Engineer: The target is an archaeal TIGR00270 family protein: MQIIKKITRHLYLIHMRCEVCGNDFPKLIRAEIEGAELMVCPECAKLGKTLRDLPEPASSTHVMKRVSAPRIEEPPELIEDFGTEVKRARERLGLTREELAKKIFEKESLLVRIENNAFEPEEKIIRKLEKVLGIKLTK

The starting design is a nanobody, numbered sequentially along the chain rather than by an antibody scheme: QVQLQESGGGLVQPGGSLRLSCAASGTTVGDYVMGWYRQAPGKERELVASIFIDGDTKYAESVEGRFTISRDNVKNTLYLQMNSLKPEDTAMYYCRDHLYDSWGQGTQVTVSS

Structure prediction before any mutation:
Amino acid sequence: MQIIKKITRHLYLIHMRCEVCGNDFPKLIRAEIEGAELMVCPECAKLGKTLRDLPEPASSTHVMKRVSAPRIEEPPELIEDFGTEVKRARERLGLTREELAKKIFEKESLLVRIENNAFEPEEKIIRKLEKVLGIKLTK
Amino acid sequence: QVQLQESGGGLVQPGGSLRLSCAASGTTVGDYVMGWYRQAPGKERELVASIFIDGDTKYAESVEGRFTISRDNVKNTLYLQMNSLKPEDTAMYYCRDHLYDSWGQGTQVTVSS
């Protein structure tokens, strides 16, 4: 299956992409950054703790390869009609859009777009909405 | 995982007061909006009071001025102080956390002379 947004390539044939900076490198290091194990370039590995230079699998054969592929963990997928759920929850809690926008430190105009399903918010904004409204917006 | 245990309900005369408590585990009070809901026999569950992460509160019009929601982050507990109780406040009261499909078993409040 070809997923246009996420393409996985094996490193034996091409360079691997650092999961933090997005650049391609011939070698990545497995590191833990902010609680996640990622394959990153040596410079980005400084942002966390290095677990090992190469996975020790048996793999097989040899050397590294593994790799990575851009991180395949997809972020949790937003529910369908996430904007409708945001609006419904905001109204049940008696909040205006202005009040909700202030609580998440965003402009009211962004909330209008989110509630109309016209803009897919970044994960940071999703988490703020979930905490402020007491709802779950990801599958 | 998340567990909520309500307590503090009971039988009280009109004009009386009760304080409900909701002890939480598996979640942290104060990290997300929480609220008290109630359901009278034959009616749908309704939101009574909410307390937001920033400490703001909102109340249903029918209880404004009589009920006060609060939290104690050290005890990980949500409270509802109910004063000037009326027979119309008779209901099962539930607390709710950020997992909106997670409810406790509720605590019964009965206001009757």
């Amino acid at each position: 299956m070809q997923i246009i947004k996420k393409i996985t390539r094996h490193l034996y044939l091409i360079h691997m992409r650092c999961e933090v900076c997005g650049n391609d490198f011939p070698k990545l290091i497995r590191a833990e950054i902010e609680g996640a194990e990622l394959m990153v370039c040596p410079e980005c590995a400084k942002l966390g703790k290095t677990l090992r230079d190469l996975p020790e699998p048996a793999s097989s054969t040899h050397v590294m390869k593994r790799v990575s592929a851009p991180r395949i963990e997809e972020p949790p997928e937003l529910i369908e009609d996430f904007g409708t759920e945001v609006k419904r929850a905001r109204e049940r809690l008696g909040l205006t859009r202005e009040e909700l926008a202030k609580k998440i430190f965003e402009k009211e105009s962004l909330l209008v777009r989110i509630e109309n399903n016209a803009f897919e918010p970044e994960e940071k904004i999703i988490r703020k909405l979930e905490k402020v409204l007491g709802i779950k917006l990801t599958k | 995982q998340v567990q909520l245990q309500e307590s503090g309900g009971g039988l009280v005369q009109p004009g009386g007061s009760l304080r409900l408590s909701c002890a939480a585990s598996g979640t942290t009070v104060g990290d997300y909006v929480m609220g008290w809901y109630r359901q009278a026999p034959g009616k749908e569950r309704e939101l009574v009071a909410s307390i937001f992460i920033d400490g703001d509160t909102k109340y249903a019009e029918s209880v404004e001025g009589r009920f006060t929601i609060s939290r104690d982050n050290v005890k990980n507990t949500l409270y509802l102080q109910m004063n000037s109780l009326k027979p119309e406040d008779t209901a099962m009261y539930y607390c709710r956390d950020h997992l909106y499909d997670s409810w406790g078993q509720g605590t019964q409040v009965t206001v009757s002379s």

How does it sit?

Analyst: Every structure and effect here is a computed prediction, not a measurement. The binder covers two stretches of the target. On one, its framework Leu47 touches target Leu93, while Phe52 in CDR2 lies against Leu93, Leu95 and Lys103. Binder Asp54 and Asp56 form salt bridges with Lys103. Binder Lys58 pairs with Glu99, hydrogen-bonds to the Gly94 backbone and rests against Gly94 and Leu95.

On the other stretch, binder Tyr32 and Ile53 lean on target Lys131. Val33 in CDR1 makes a backbone-to-backbone hydrogen bond with that lysine and nestles against Val132 and Leu133. Tyr100 in CDR3 meets the target loop at Gly134 and Ile135.

Engineer: What happens with tyrosine 32 to glycine, in CDR1?

Analyst: Predicted affinity falls sharply. The ring had rested on target Lys131, and without it the binder has no reliable placement. Glycine removes that surface and may also loosen the backbone beside Val33.

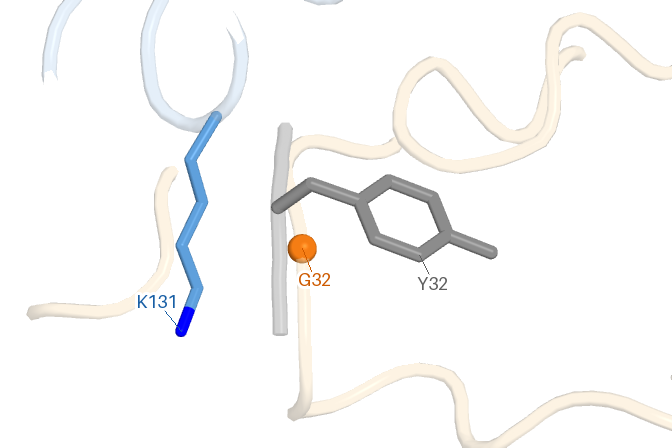
Tyrosine 32 to glycine near Lys131, with the old side chain gray, the new one orange and target residues blue. These views use one predicted model apiece and draw its polar contacts as dashes; only those that persist from model to model count as bonds in the text.

Engineer: And isoleucine 53 to methionine, in CDR2?

Analyst: The modelled interaction gets stronger. Methionine keeps the contact with target Lys131, and binder Phe52 now reaches Val132 too. A flexible, unbranched side chain may let the loop settle more snugly. This variant becomes the parent, the base for further edits.

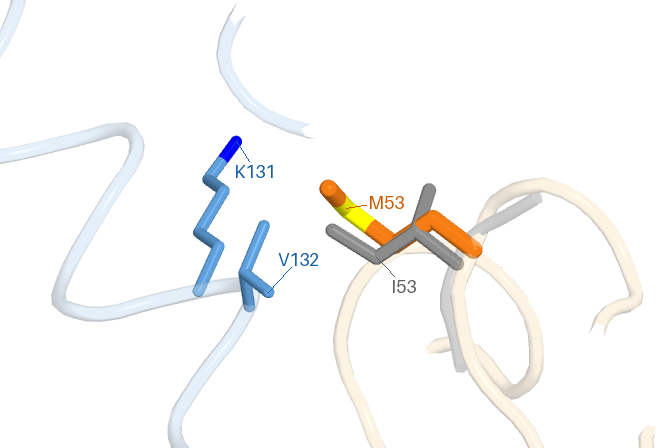
Isoleucine 53 to methionine, with target Lys131 and Val132.

Engineer: What about tyrosine 32 to aspartate with lysine 58 to histidine?

Analyst: The modelled interface deteriorates badly. Asp32 finds no lasting partner. His58 still bonds to target Gly94, but offers Glu99 a hydrogen bond in place of a salt bridge. Binder Val33 loses its hold on Lys131 and Val132, and Asp54 loses Lys103. New contacts, including binder Tyr37 to the Arg92 backbone, evidently don't compensate. Either edit could be responsible.

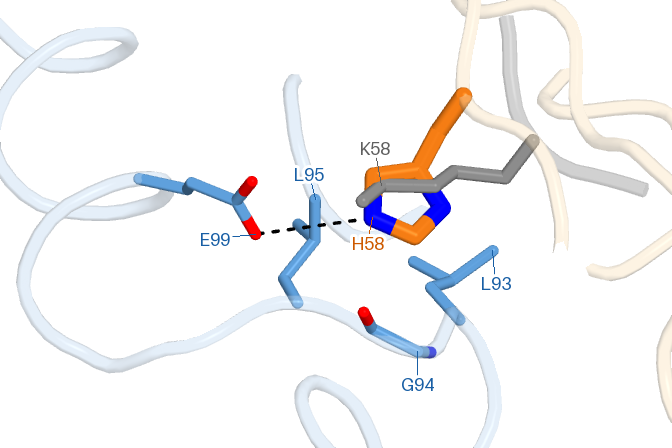
Lysine 58 to histidine, with target Leu93, Gly94, Leu95 and Glu99.

Engineer: How does histidine 98 to serine fare, in CDR3?

Analyst: Predicted affinity rises, and serine is carried forward. Both residues touch target Gly134, so the contacts don't explain the gain. A smaller side chain may simply fit more easily against that loop.

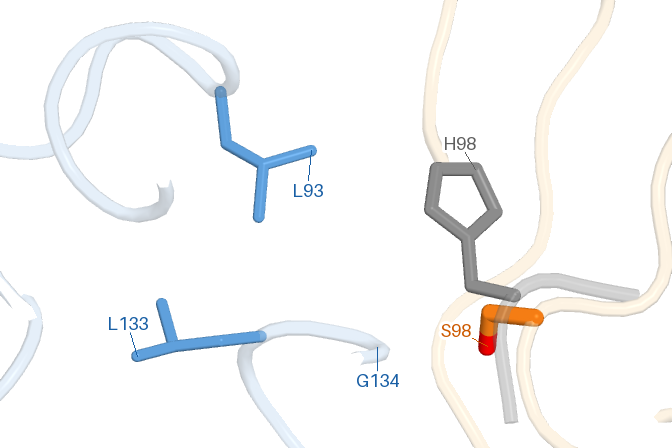
Histidine 98 to serine, with target Leu93, Leu133 and Gly134.

Engineer: Suppose we combine aspartate 54 to tyrosine and lysine 58 to arginine?

Analyst: The modelled interaction gets much weaker, with no dependable pose. Tyrosine cannot replace the salt bridge to target Lys103. Arginine keeps the positive charge, but its broad tip may fit poorly between Gly94 and Glu99. The two effects can't be separated.

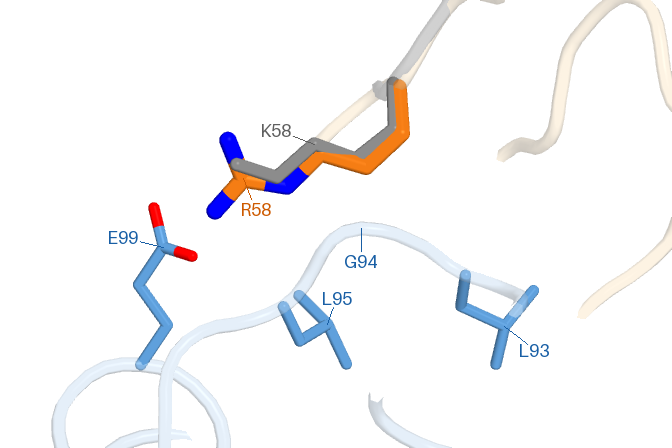
Lysine 58 to arginine, overlaid on the parent's pose, with target Leu93, Gly94, Leu95 and Glu99.

Engineer: What does valine 33 to isoleucine do?

Analyst: It brings a steep fall in predicted affinity, and the binding position becomes uncertain. Valine sits against target Val132 and Leu133 while its backbone bonds to Lys131. Isoleucine adds just one carbon, which suggests very little spare room there.

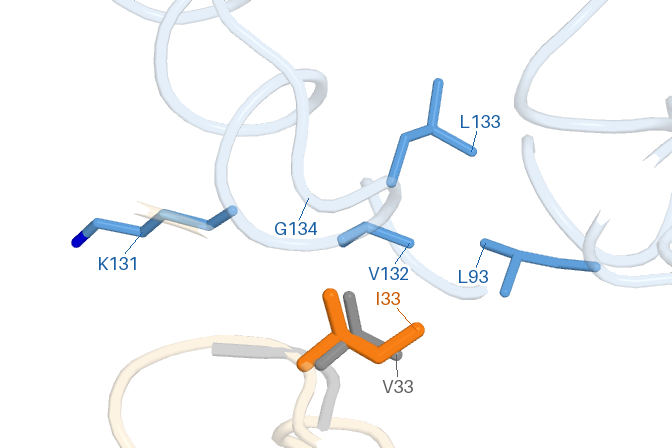
Valine 33 to isoleucine, with target Leu93 and Lys131 through Gly134.

Engineer: And phenylalanine 52 to leucine?

Analyst: The modelled interface deteriorates severely, leaving no trustworthy arrangement. The ring spans target Leu93, Leu95, Lys103 and Val132, linking both stretches. Leucine is also hydrophobic, but probably lacks the reach and flat face to cover them all.

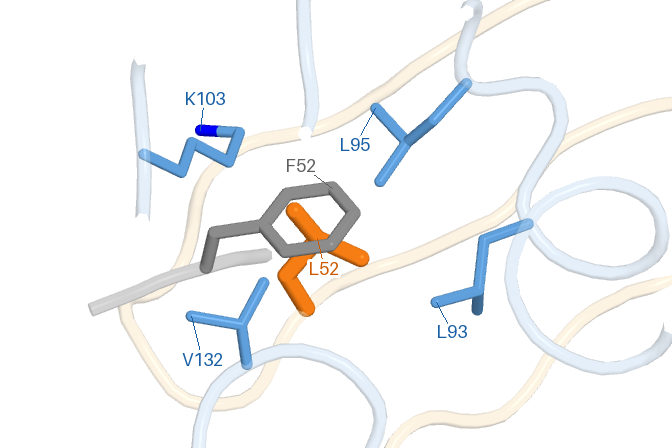
Phenylalanine 52 to leucine, with target Leu93, Leu95, Lys103 and Val132.

Engineer: What about phenylalanine 52 to tyrosine, together with serine 98 to leucine?

Analyst: Predicted affinity drops a long way, and no clear pose emerges. Tyrosine may push a polar hydroxyl into the largely hydrophobic patch that Phe52 covers, or leucine may crowd target Gly134 where serine fits. Neither edit is isolated.

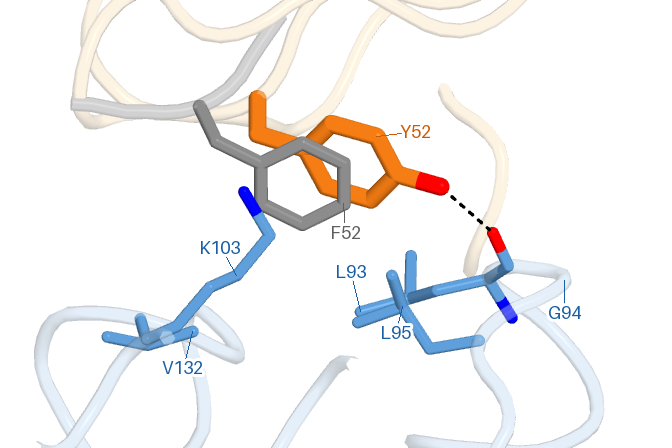
Phenylalanine 52 to tyrosine, with target Leu93, Gly94, Leu95, Lys103 and Val132.

Engineer: How about lysine 58 to valine?

Analyst: This makes the modelled interaction far weaker, and the binder's placement is unresolved. Valine is short and uncharged, so it can supply neither the salt bridge to target Glu99 nor a side-chain hydrogen bond to Gly94. Lysine's length and charge both seem useful.

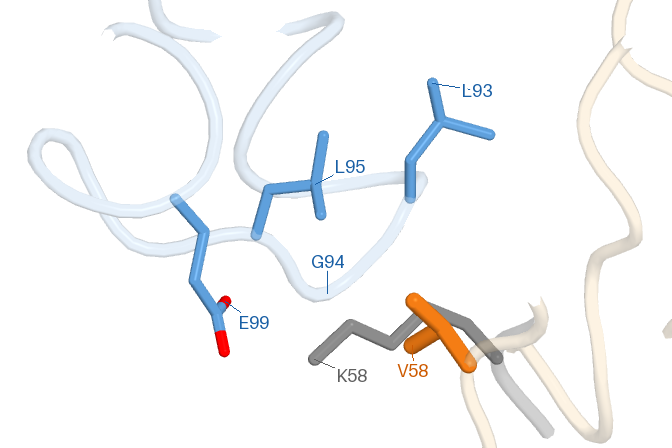
Lysine 58 to valine, with target Leu93, Gly94, Leu95 and Glu99.

Engineer: What follows from tyrosine 32 to lysine plus serine 98 to proline?

Analyst: The modelled interface improves, and both edits join the parent. Lys32 still rests on target Lys131, presumably through its carbon chain, so a ring isn't required. Pro98 keeps the Gly134 contact, and binder Leu99 gains one with Glu130. Proline might stiffen CDR3 helpfully, but the credit belongs to the pair.

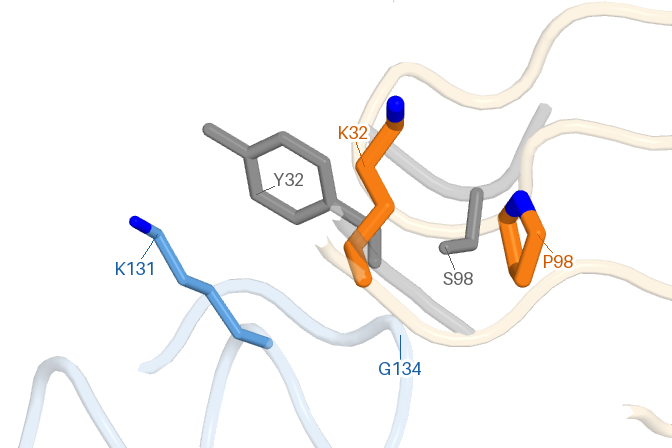
Tyrosine 32 to lysine and serine 98 to proline, with target Lys131 and Gly134.

Engineer: And aspartate 56 to tyrosine with leucine 99 to glutamate?

Analyst: Predicted affinity falls heavily. Tyr56 touches target Lys103 and hydrogen-bonds to Glu99, but the salt bridge is gone. The binder's new Glu99 trades leucine's contacts with Glu130 and Lys136 for a backbone bond to Gly134. The binder shifts, gaining bonds to the Arg92 and Leu93 backbones while Lys32 and Val33 release Lys131. This variant can't apportion the loss.

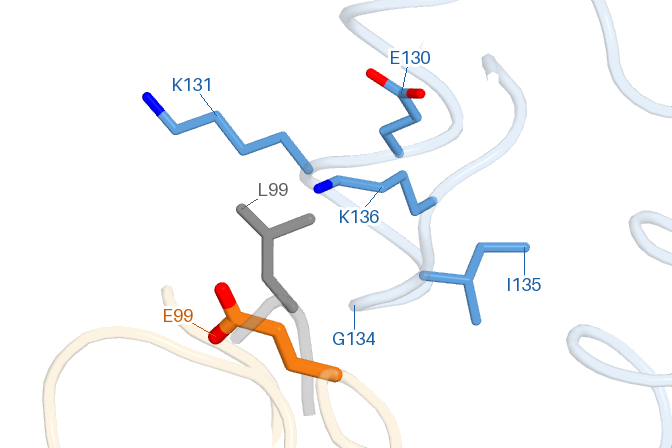
Leucine 99 to glutamate, with target Glu130, Lys131, Gly134, Ile135 and Lys136.

Engineer: What does leucine 99 to glycine do by itself?

Analyst: The modelled interaction weakens greatly. Glycine makes a backbone bond to target Gly134, but has no side chain to lay against Glu130 and Lys136. Binder Lys32, Phe52 and Pro98 also lose contacts with Lys131, Val132 and Gly134, respectively. Leucine appears to brace this whole side.

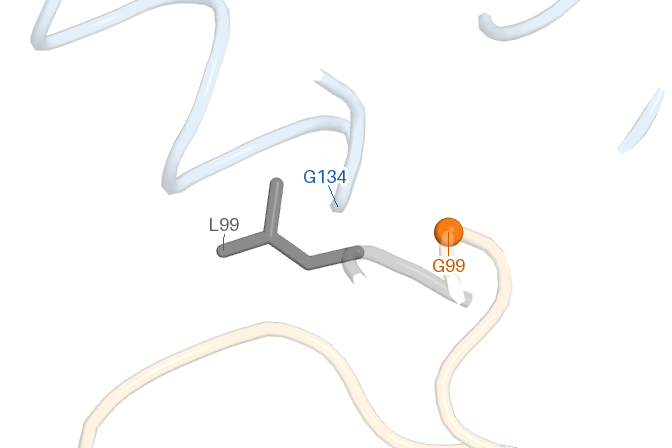
Leucine 99 to glycine near target Gly134, with the parent overlaid on the new pose.

Engineer: What about valine 33 to glutamate and leucine 99 to asparagine?

Analyst: A large deterioration of the modelled interface follows, with no settled pose. Glutamate would put a charge against hydrophobic target Val132 and Leu133, and asparagine would replace leucine's nonpolar surface beside Glu130 and Lys136. Either could be costly.

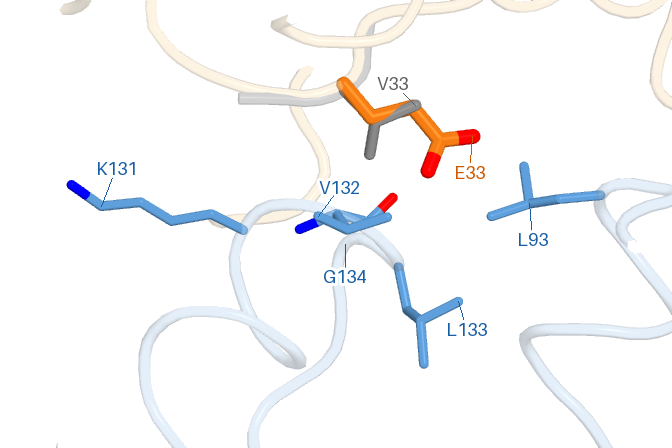
Valine 33 to glutamate, overlaid on the parent's pose, with target Leu93 and Lys131 through Gly134.

Engineer: And aspartate 56 to tryptophan alongside lysine 58 to asparagine?

Analyst: Predicted affinity is far lower, and the binder finds no convincing position. The pair removes two salt bridges at once, to target Lys103 and Glu99. That is a plausible cause, though tryptophan's bulk could contribute.

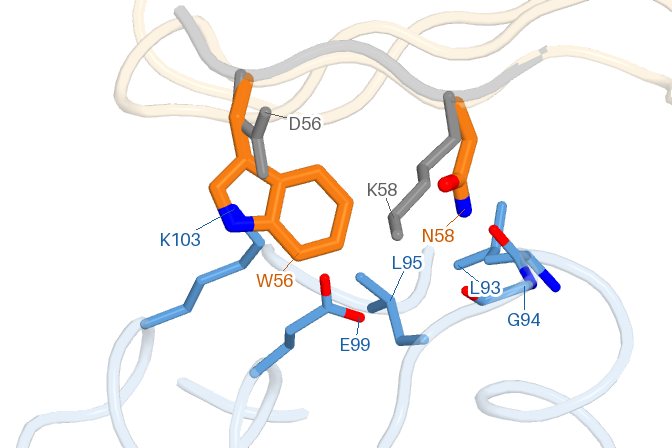
Aspartate 56 to tryptophan and lysine 58 to asparagine, overlaid on the parent's pose, with target Leu93, Gly94, Leu95, Glu99 and Lys103.

Engineer: How does valine 33 to tyrosine with leucine 99 to isoleucine turn out?

Analyst: The modelled interaction is much weaker, again without a credible pose. If isoleucine is already too large at 33, tyrosine probably crowds target Val132 and Leu133 further. That leaves the effect of isoleucine at 99 unknown.

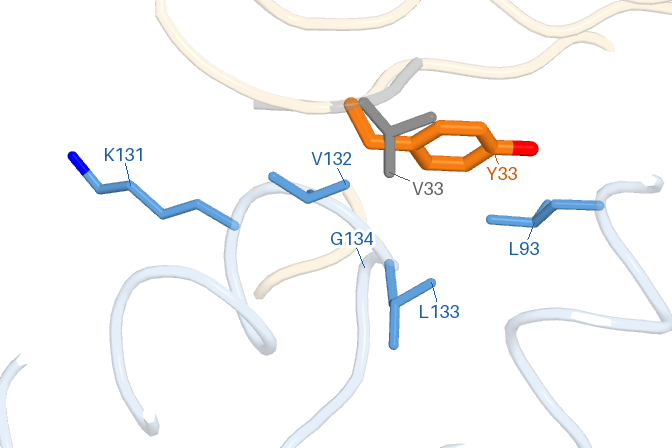
Valine 33 to tyrosine, with target Leu93 and Lys131 through Gly134.

Engineer: What happens with proline 98 to asparagine?

Analyst: The modelled interface deteriorates markedly. Instead of resting on target Gly134, asparagine touches Leu93 and hydrogen-bonds to Arg92 and the Leu133 backbone. The binder moves, with Lys32 and Val33 losing Lys131, and Leu99 losing Glu130. Serine and histidine are tolerated here in earlier parents, so polarity alone is an unlikely cause. These particular bonds may favor a poorer pose.

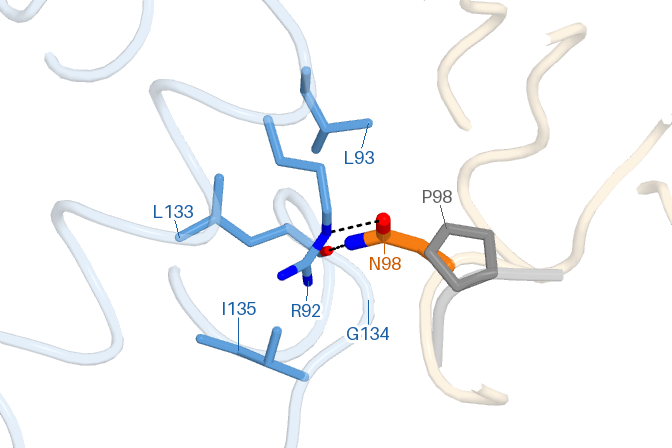
Proline 98 to asparagine, with the parent overlaid on the new pose and target Arg92, Leu93, Leu133, Gly134 and Ile135.

Engineer: And aspartate 56 to tyrosine on its own?

Analyst: Predicted affinity falls steeply. Tyrosine lies against target Leu95, Glu99 and Lys103 and hydrogen-bonds to Glu99, yet gives up the salt bridge to Lys103. The charge pairing apparently matters more than the added surface. This edit could also account for the earlier loss when it accompanies glutamate at 99.

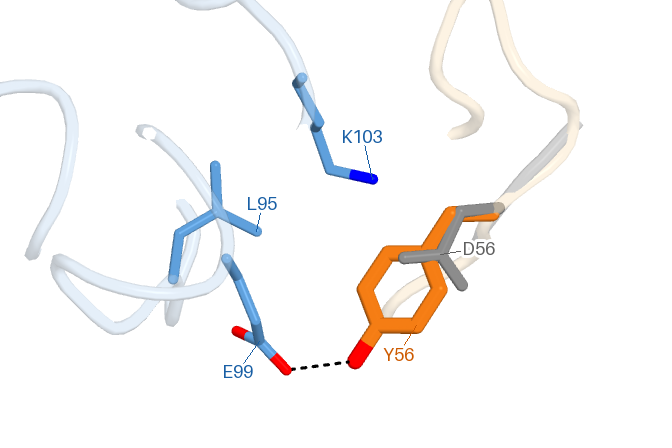
Aspartate 56 to tyrosine, with target Leu95, Glu99 and Lys103.

Engineer: Which design comes out best overall?

Analyst: The one carrying tyrosine 32 to lysine, isoleucine 53 to methionine and histidine 98 to proline, reached by way of serine. Its modelled interaction is much stronger than the starting design's, and its pose is predicted with confidence: QVQLQESGGGLVQPGGSLRLSCAASGTTVGDKVMGWYRQAPGKERELVASIFMDGDTKYAESVEGRFTISRDNVKNTLYLQMNSLKPEDTAMYYCRDPLYDSWGQGTQVTVSS

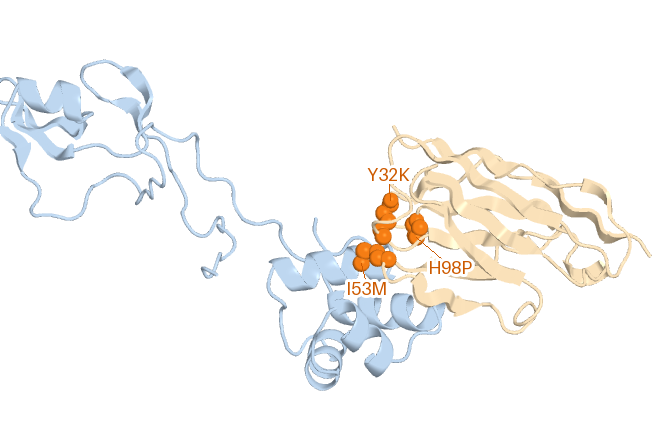
The final complex, with the target pale blue, the binder pale orange and side chains that differ from the start as orange spheres.

Engineer: So what does this target want from a binder?

Analyst: The predictions favor a closely fitted hydrophobic center bordered by complementary charges. At the center, binder Phe52 spans target Leu93, Leu95, Lys103 and Val132, with Leu47 also on Leu93. Position 33 favors small, nonpolar valine, its backbone bonded to Lys131.

On one flank, target Lys103 favors aspartate at 56 and probably at 54, though that position never changes alone. Target Gly94 and Glu99 favor a long, positive lysine at 58. On the other flank, long, flexible Lys32 and Met53 suit Lys131, compact proline or serine at 98 suits Gly134, and Leu99 covers Glu130 and Lys136.

The predictions argue against enlarging 33, losing the ring at 52, putting glycine at 32 or 99 or asparagine at 98, and trading salt bridges for bulk. Extra hydrogen bonds are a poor bargain in these models when the binder lets go of Lys131 to make them.